# Side-chain changes in an antibody Fv against a bacterial monooxygenase

The site on this target, an antibiotic biosynthesis monooxygenase from Flavobacteriia, posed a problem of mixed chemistry. Acidic and basic side chains lay close together on its helices, beside aromatic and small nonpolar residues from both helices and strands. A binder had to accommodate both signs of charge while covering the nonpolar surface. All structures and binding outcomes reported here came from computation, and none was measured.

Target sequence: MTTKVITRLVHLQITIDRCADFEAFVGPRMGRIAAQPGCLGVRLLHGQPGHYFTVSEWVEEKDLEAYRDSSLFAEIWPTVKPWFAAKAEAWTTTQIPF

Starting Fv: VH: EVQLQESGPGLVKPSQSLSLTCTVTGYSITSNYRWNWLRQLPGNKLEWMGYINFLGDTRYNPSLKRRISITRDTSKNQFFLQLNSVTTEDTATYYCARMDTLFSYYIDYWGQGTSVTVSS VL: DIQMTQTTSSLSASLGDRVTISCRASQDILKKLNWYQQKPDGTVKLLIYYADDLDSGVPSRFSGSGSGTDYSLTISNLDQDDIATYFCQQSLGGQYTFGGGTKLEIK

Residues are numbered sequentially along each chain, not by an antibody convention. Binder residues are marked heavy-chain or light-chain, and contacts run from binder to target.

In the starting model, heavy-chain R34 and R59 formed salt bridges with target E65, and R34 also reached E61. Heavy-chain F103 lay against target V10, W77 and A88 to A90. Light-chain K32 and D53 paired with target D69 and K81, respectively. Each trial was compared with the working design, the best design up to that point.

## Trial 1: light-chain L30->Y/G93->N

Light-chain L30->Y/G93->N was predicted to leave binding about the same. In CDR-L1, L30 had only grazed target D69, S70 and A74, whereas the tyrosine packed against A74. In CDR-L3, the backbone hydrogen bond from G93 to target D69 gave way to a marginal contact. A gain and a loss may have cancelled, and neither change was kept.

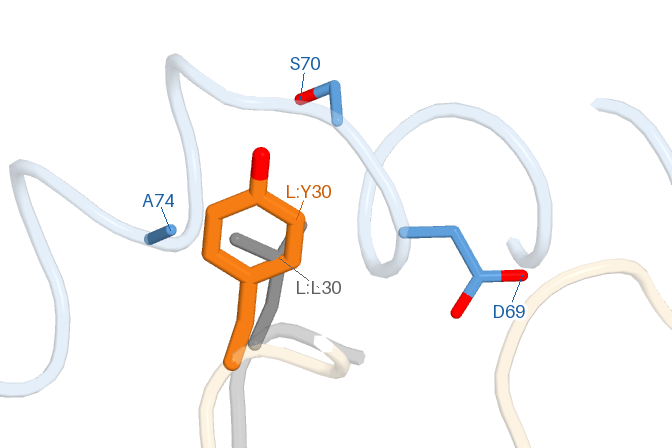
Light-chain L30->Y is shown near target D69, S70 and A74, with the old side chain in gray, the new one in orange and target residues in blue. These views use one predicted model apiece and draw its polar contacts as dashes; the text follows the consensus of the predictions, so the two can differ.

## Trial 2: heavy-chain R34->V/S104->T

With heavy-chain R34->V/S104->T, the Fv was predicted to bind far worse. R34 in CDR-H1 had bridged target E61 and E65, while S104 in CDR-H3 had scarcely met R68. The variant could not be placed reliably on the target. Valine's lack of reach and charge was a plausible cause, though the threonine may have contributed. The starting design remained the working design.

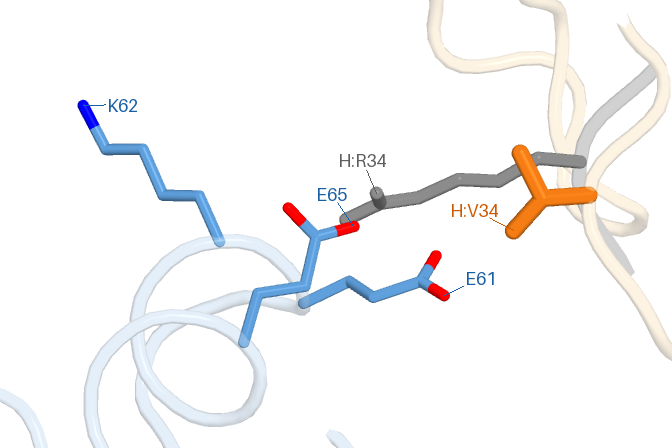
Heavy-chain R34->V is shown with target E61, K62 and E65.

## Trial 3: heavy-chain R34->Y/L102->D

Heavy-chain R34->Y/L102->D was predicted to improve binding. Y34 replaced the salt bridges to target E61 and E65 with hydrogen bonds and packing against both. In CDR-H3, D102 retained the leucine's backbone hydrogen bond to target R8 and its packing on A90. It lost the backbone bond to R68 but added a salt bridge to R8.

Elsewhere, heavy-chain Y51 gained a hydrogen bond to target E65, while heavy-chain N53, L55 and Y105 lost contacts with E61, T94 and E65, respectively. An acid beside an arginine and a hydroxyl beside two glutamates both made chemical sense, but their contributions could not be separated. Both changes entered the working design.

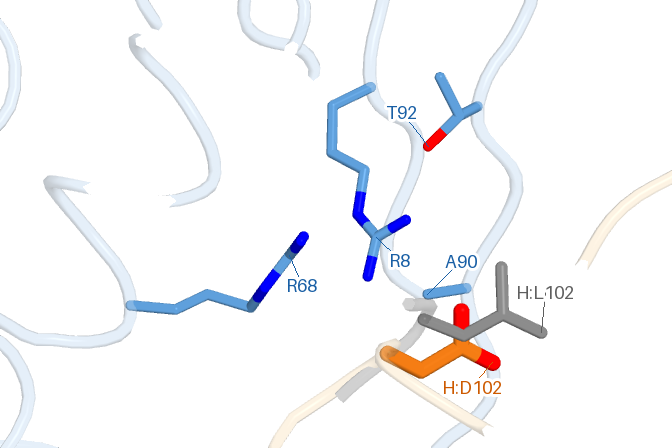
Heavy-chain L102->D is shown with target R8, R68, A90 and T92.

## Trial 4: heavy-chain F103->V

Heavy-chain F103->V was predicted to impair binding severely. The CDR-H3 phenylalanine had packed against target V10, F73, W77, A88, E89 and A90, and without it no dependable complex emerged. Valine is also nonpolar, so the result suggested that the size and flat shape of the ring mattered for spanning helix and strands. F103 stayed.

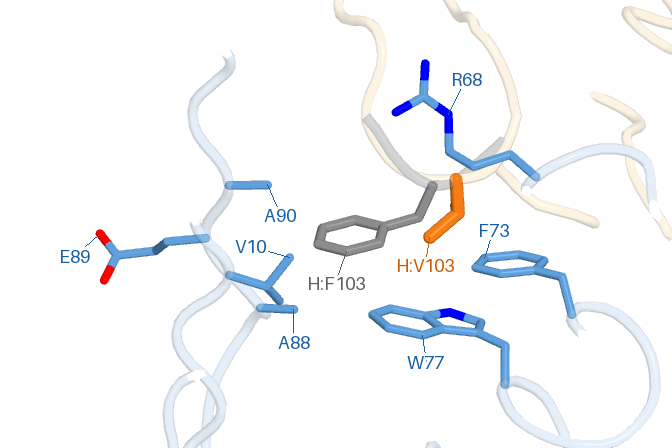
Heavy-chain F103->V is shown among target V10, R68, F73, W77, A88, E89 and A90.

## Trial 5: heavy-chain Y34->V

Much worse binding was predicted for heavy-chain Y34->V. The tyrosine's hydrogen bonds and packing had engaged target E61 and E65, and the valine variant had no well-defined placement. Unlike trial 2, this trial isolated the valine. Arginine and tyrosine both carry a hydrogen-bond donor far from the backbone, which was probably what valine lacked. Y34 was retained.

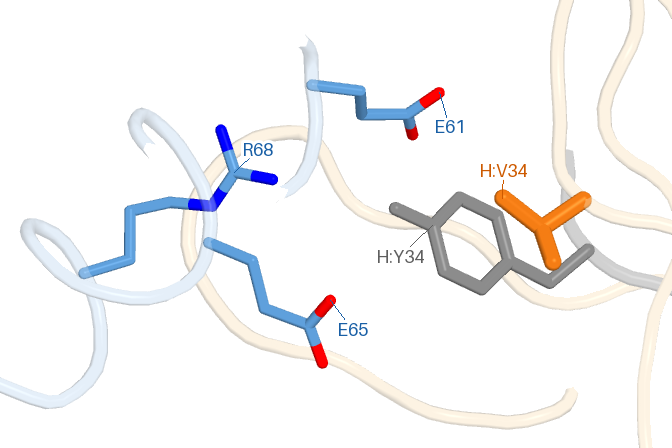
Heavy-chain Y34->V is shown with target E61, E65 and R68.

## Trial 6: heavy-chain Y105->E

The Fv carrying heavy-chain Y105->E was predicted to bind better. The CDR-H3 tyrosine had hydrogen-bonded to and packed on target R68, and the glutamate formed a salt bridge with it instead. Light-chain D53 and L92 gained packing on target K81 and D69, respectively, while heavy-chain F103 lost its contact with F73. The new acid also sat close to the like-charged target D69, but the benefits apparently outweighed that repulsion. E105 was carried forward.

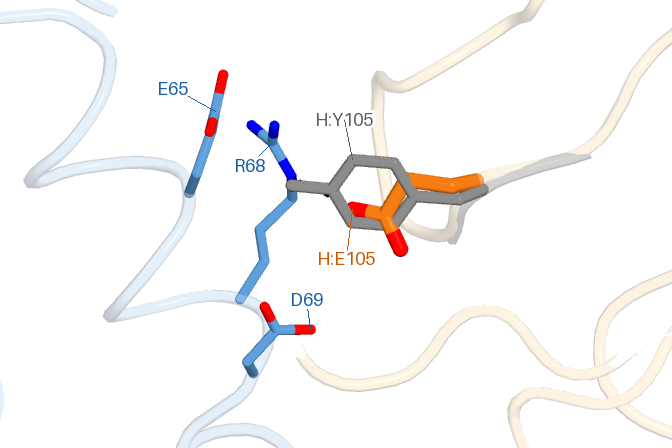
Heavy-chain Y105->E is shown with target E65, R68 and D69.

## Trial 7: light-chain Y50->S

Light-chain Y50->S was predicted to impair binding sharply. The CDR-L2 tyrosine had rested on target W77 and P78, whereas serine made no lasting contact. Light-chain D53 also stopped packing on target K81. Serine preserved a hydroxyl but not the ring, so the loss of aromatic packing was the likely cause. The change was discarded.

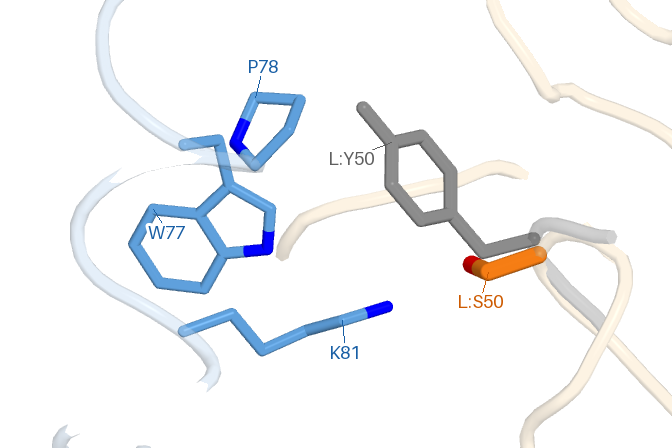
Light-chain Y50->S is shown with target W77, P78 and K81.

## Trial 8: heavy-chain Y34->H / light-chain K32->I

Combining heavy-chain Y34->H with light-chain K32->I gave a design predicted to bind far worse. Y34 had hydrogen-bonded to target E61 and E65. K32 in CDR-L1 had formed a salt bridge with target D69 and a hydrogen bond to the R68 backbone. The variant's position on the target was uncertain. Histidine is shorter than tyrosine, and isoleucine cannot replace lysine's polar bonds, so either could have been responsible. Neither was kept.

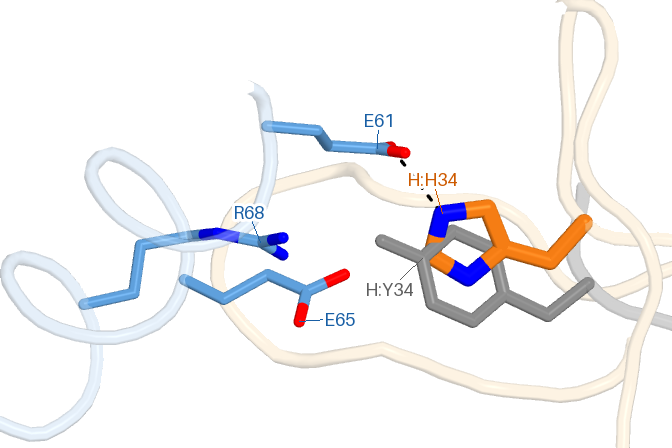
Heavy-chain Y34->H is shown with target E61, E65 and R68.

## Trial 9: heavy-chain D57->Q / light-chain Y49->N

Heavy-chain D57->Q with light-chain Y49->N was predicted to impair binding greatly. At position 57 in CDR-H2, both side chains only brushed target E61. The framework residue Y49 had lightly touched target K87, and asparagine made no steady contact. Light-chain D52 lost a salt bridge to target K81, while light-chain K32 gained packing on D69. These shifts did not fully explain so large an effect, although Y49 may have supported the adjacent CDR-L2. The working design was unchanged.

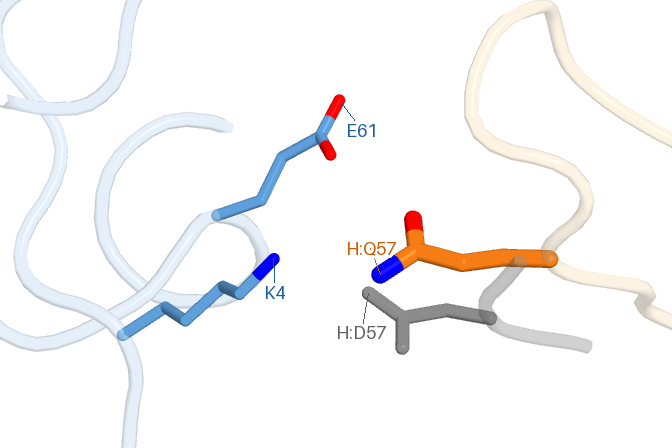
Heavy-chain D57->Q is shown with target K4 and E61.

## Trial 10: light-chain S91->F

For light-chain S91->F, the prediction was much worse binding. The CDR-L3 serine had been in slight contact with target D69, and phenylalanine found no stable partner on the target. Heavy-chain E105 lost its salt bridge to target R68, and light-chain Y50 its packing on P78. The bulky ring may have displaced neighbouring loops, so S91 stayed.

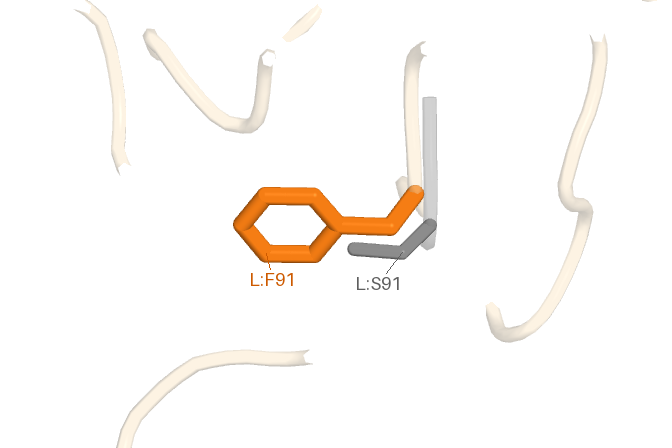
Light-chain S91->F is shown, with no target residue close enough to be drawn.

## Trial 11: heavy-chain D57->N/T101->S

Heavy-chain D57->N/T101->S was predicted to bind far worse. D57 had been marginal to target E61, and T101 in CDR-H3 had made a backbone hydrogen bond to R68. No reliable binding geometry was found. Serine could in principle make the same bond, so the contacts did not explain the result. Threonine's branch may have shaped the loop, but D57 had also been replaced in the unfavourable trial 9. Both changes were dropped.

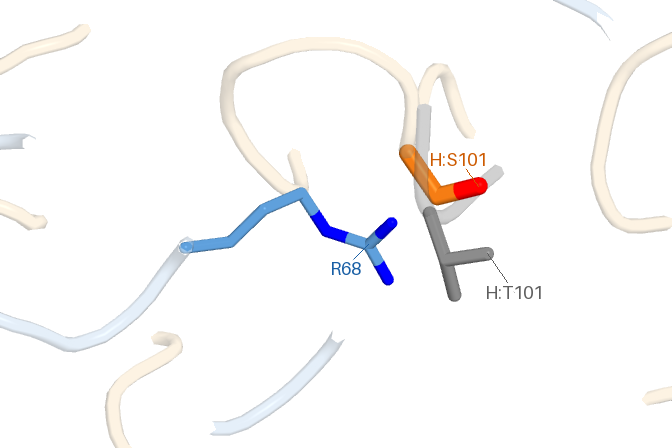
Heavy-chain T101->S is shown with target R68.

## Trial 12: heavy-chain E105->D / light-chain G94->Q

Heavy-chain E105->D together with light-chain G94->Q was predicted to impair binding. D105 held no steady target contact, losing both the salt bridge to R68 and the close approach to D69. In CDR-L3, Q94 packed on target E65, where glycine had only skimmed D69. Aspartate, one methylene shorter than glutamate, may have fallen short of R68, though a cost from replacing the glycine was also possible. The pair was not adopted.

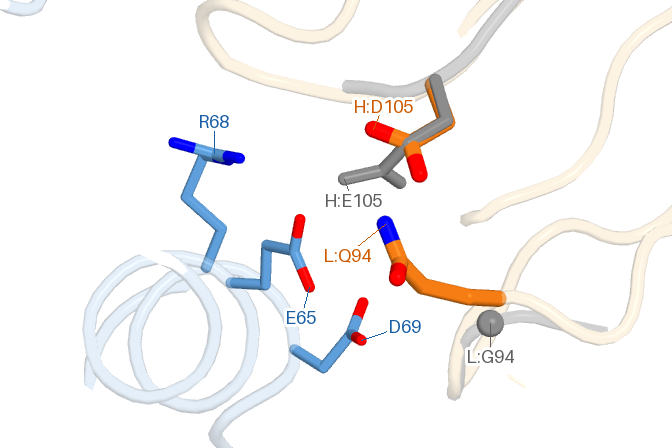
Heavy-chain E105->D and light-chain G94->Q are shown with target E65, R68 and D69.

## Trial 13: heavy-chain D102->N/F103->D

A large impairment of binding was predicted for heavy-chain D102->N/F103->D. D102 had bonded to target R8 and packed on A90, while F103 had covered V10, W77 and A88 to A90. The variant yielded no trustworthy complex. It removed the charge facing R8 and put one on a largely nonpolar patch. Given trial 4, losing the ring could have sufficed, leaving the effect of N102 unknown. Neither change was retained.

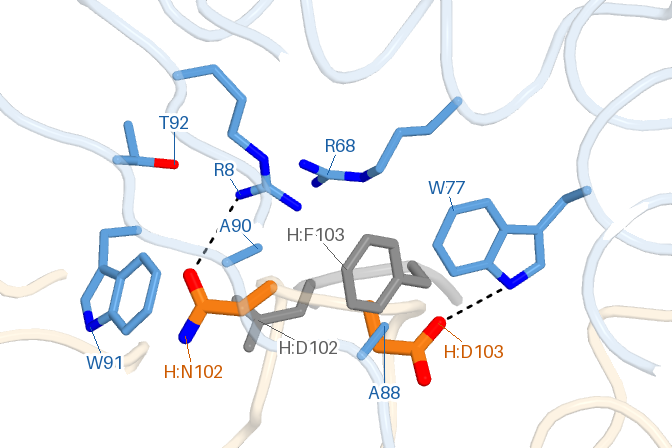
Heavy-chain D102->N/F103->D is shown with target R8, R68, W77, A88, A90, W91 and T92.

## Trial 14: heavy-chain T101->D

With heavy-chain T101->D alone, the Fv was predicted to bind much worse. T101 had bonded to target R68 through its backbone, and the aspartate variant could not be positioned with confidence. Nearby target arginines were thus no guarantee that an acid would fit. A changed loop shape, or repulsion from the adjacent heavy-chain D102, was a possible reason. T101 stayed.

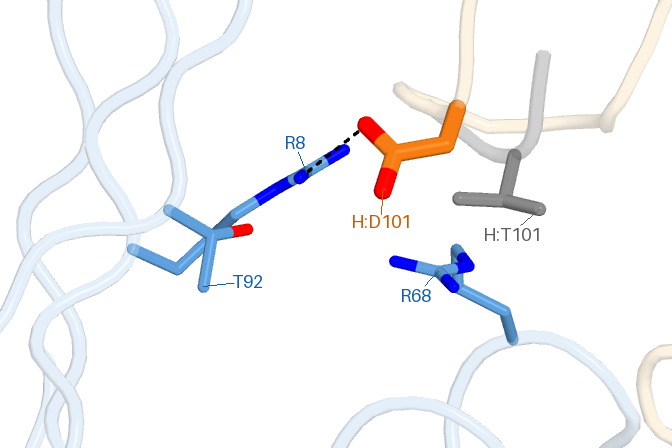
Heavy-chain T101->D is shown with target R8, R68 and T92.

## Trial 15: light-chain K31->Y

Light-chain K31->Y was predicted to improve binding. The CDR-L1 lysine had made no steady contact, whereas tyrosine packed on target A74 and P78. Light-chain Y50 gained packing on target F73 and K81, and light-chain K32 on D69. Heavy-chain Y34 lost its contacts with target E65, and heavy-chain F54 its packing on T92. Broader coverage of the helix apparently outweighed these losses, and Y31 was kept.

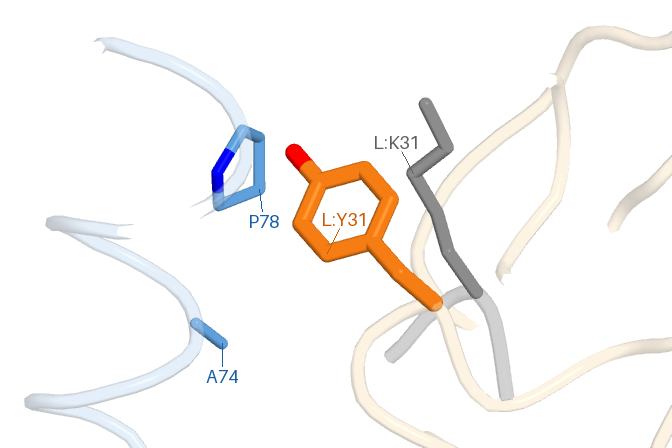
Light-chain K31->Y is shown with target A74 and P78.

## The final design and the target's preferences

The best design combined heavy-chain R34->Y/L102->D/Y105->E with light-chain K31->Y. It was predicted to bind far better than the starting design, with a confidently modelled interface.

Final Fv: VH: EVQLQESGPGLVKPSQSLSLTCTVTGYSITSNYYWNWLRQLPGNKLEWMGYINFLGDTRYNPSLKRRISITRDTSKNQFFLQLNSVTTEDTATYYCARMDTDFSEYIDYWGQGTSVTVSS VL: DIQMTQTTSSLSASLGDRVTISCRASQDILYKLNWYQQKPDGTVKLLIYYADDLDSGVPSRFSGSGSGTDYSLTISNLDQDDIATYFCQQSLGGQYTFGGGTKLEIK

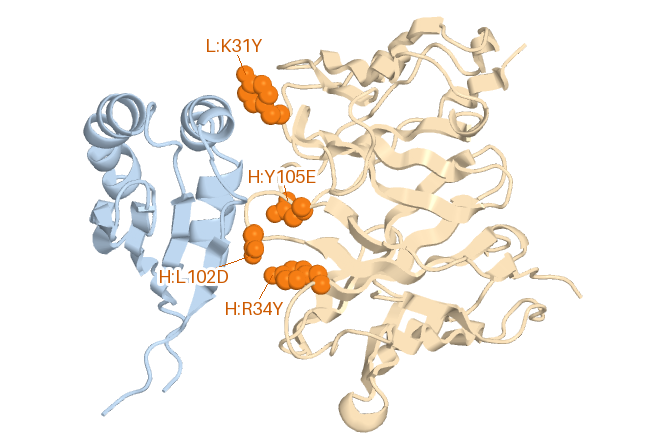
The whole final complex is shown with the target in pale blue, the binder in pale orange and side chains that differ from the start as orange spheres.

The predictions favoured aromatic rings on the nonpolar surface: heavy-chain F103 against target V10, W77 and A88 to A90, light-chain Y50 against F73, W77, P78 and K81, and light-chain Y31 against A74 and P78.

On the charged surface, they favoured a long hydrogen-bond donor at heavy-chain 34, facing target E61, and glutamate at heavy-chain 105, near R68. Aspartate at heavy-chain 102, facing target R8, was favoured as part of a pair of changes. The salt bridges from these two acids were absent from the final model, so their role was less certain. Light-chain K32 kept its salt bridge to target D69, and light-chain D52 and D53 paired with K81.

The predictions argued against small side chains at heavy-chain 34 or 103 and light-chain 50, a bulky ring at light-chain 91, and an acid at heavy-chain 101. They also suggested caution with heavy-chain D57 and light-chain Y49, which made little contact and were changed only in pairs, each time with a large predicted loss.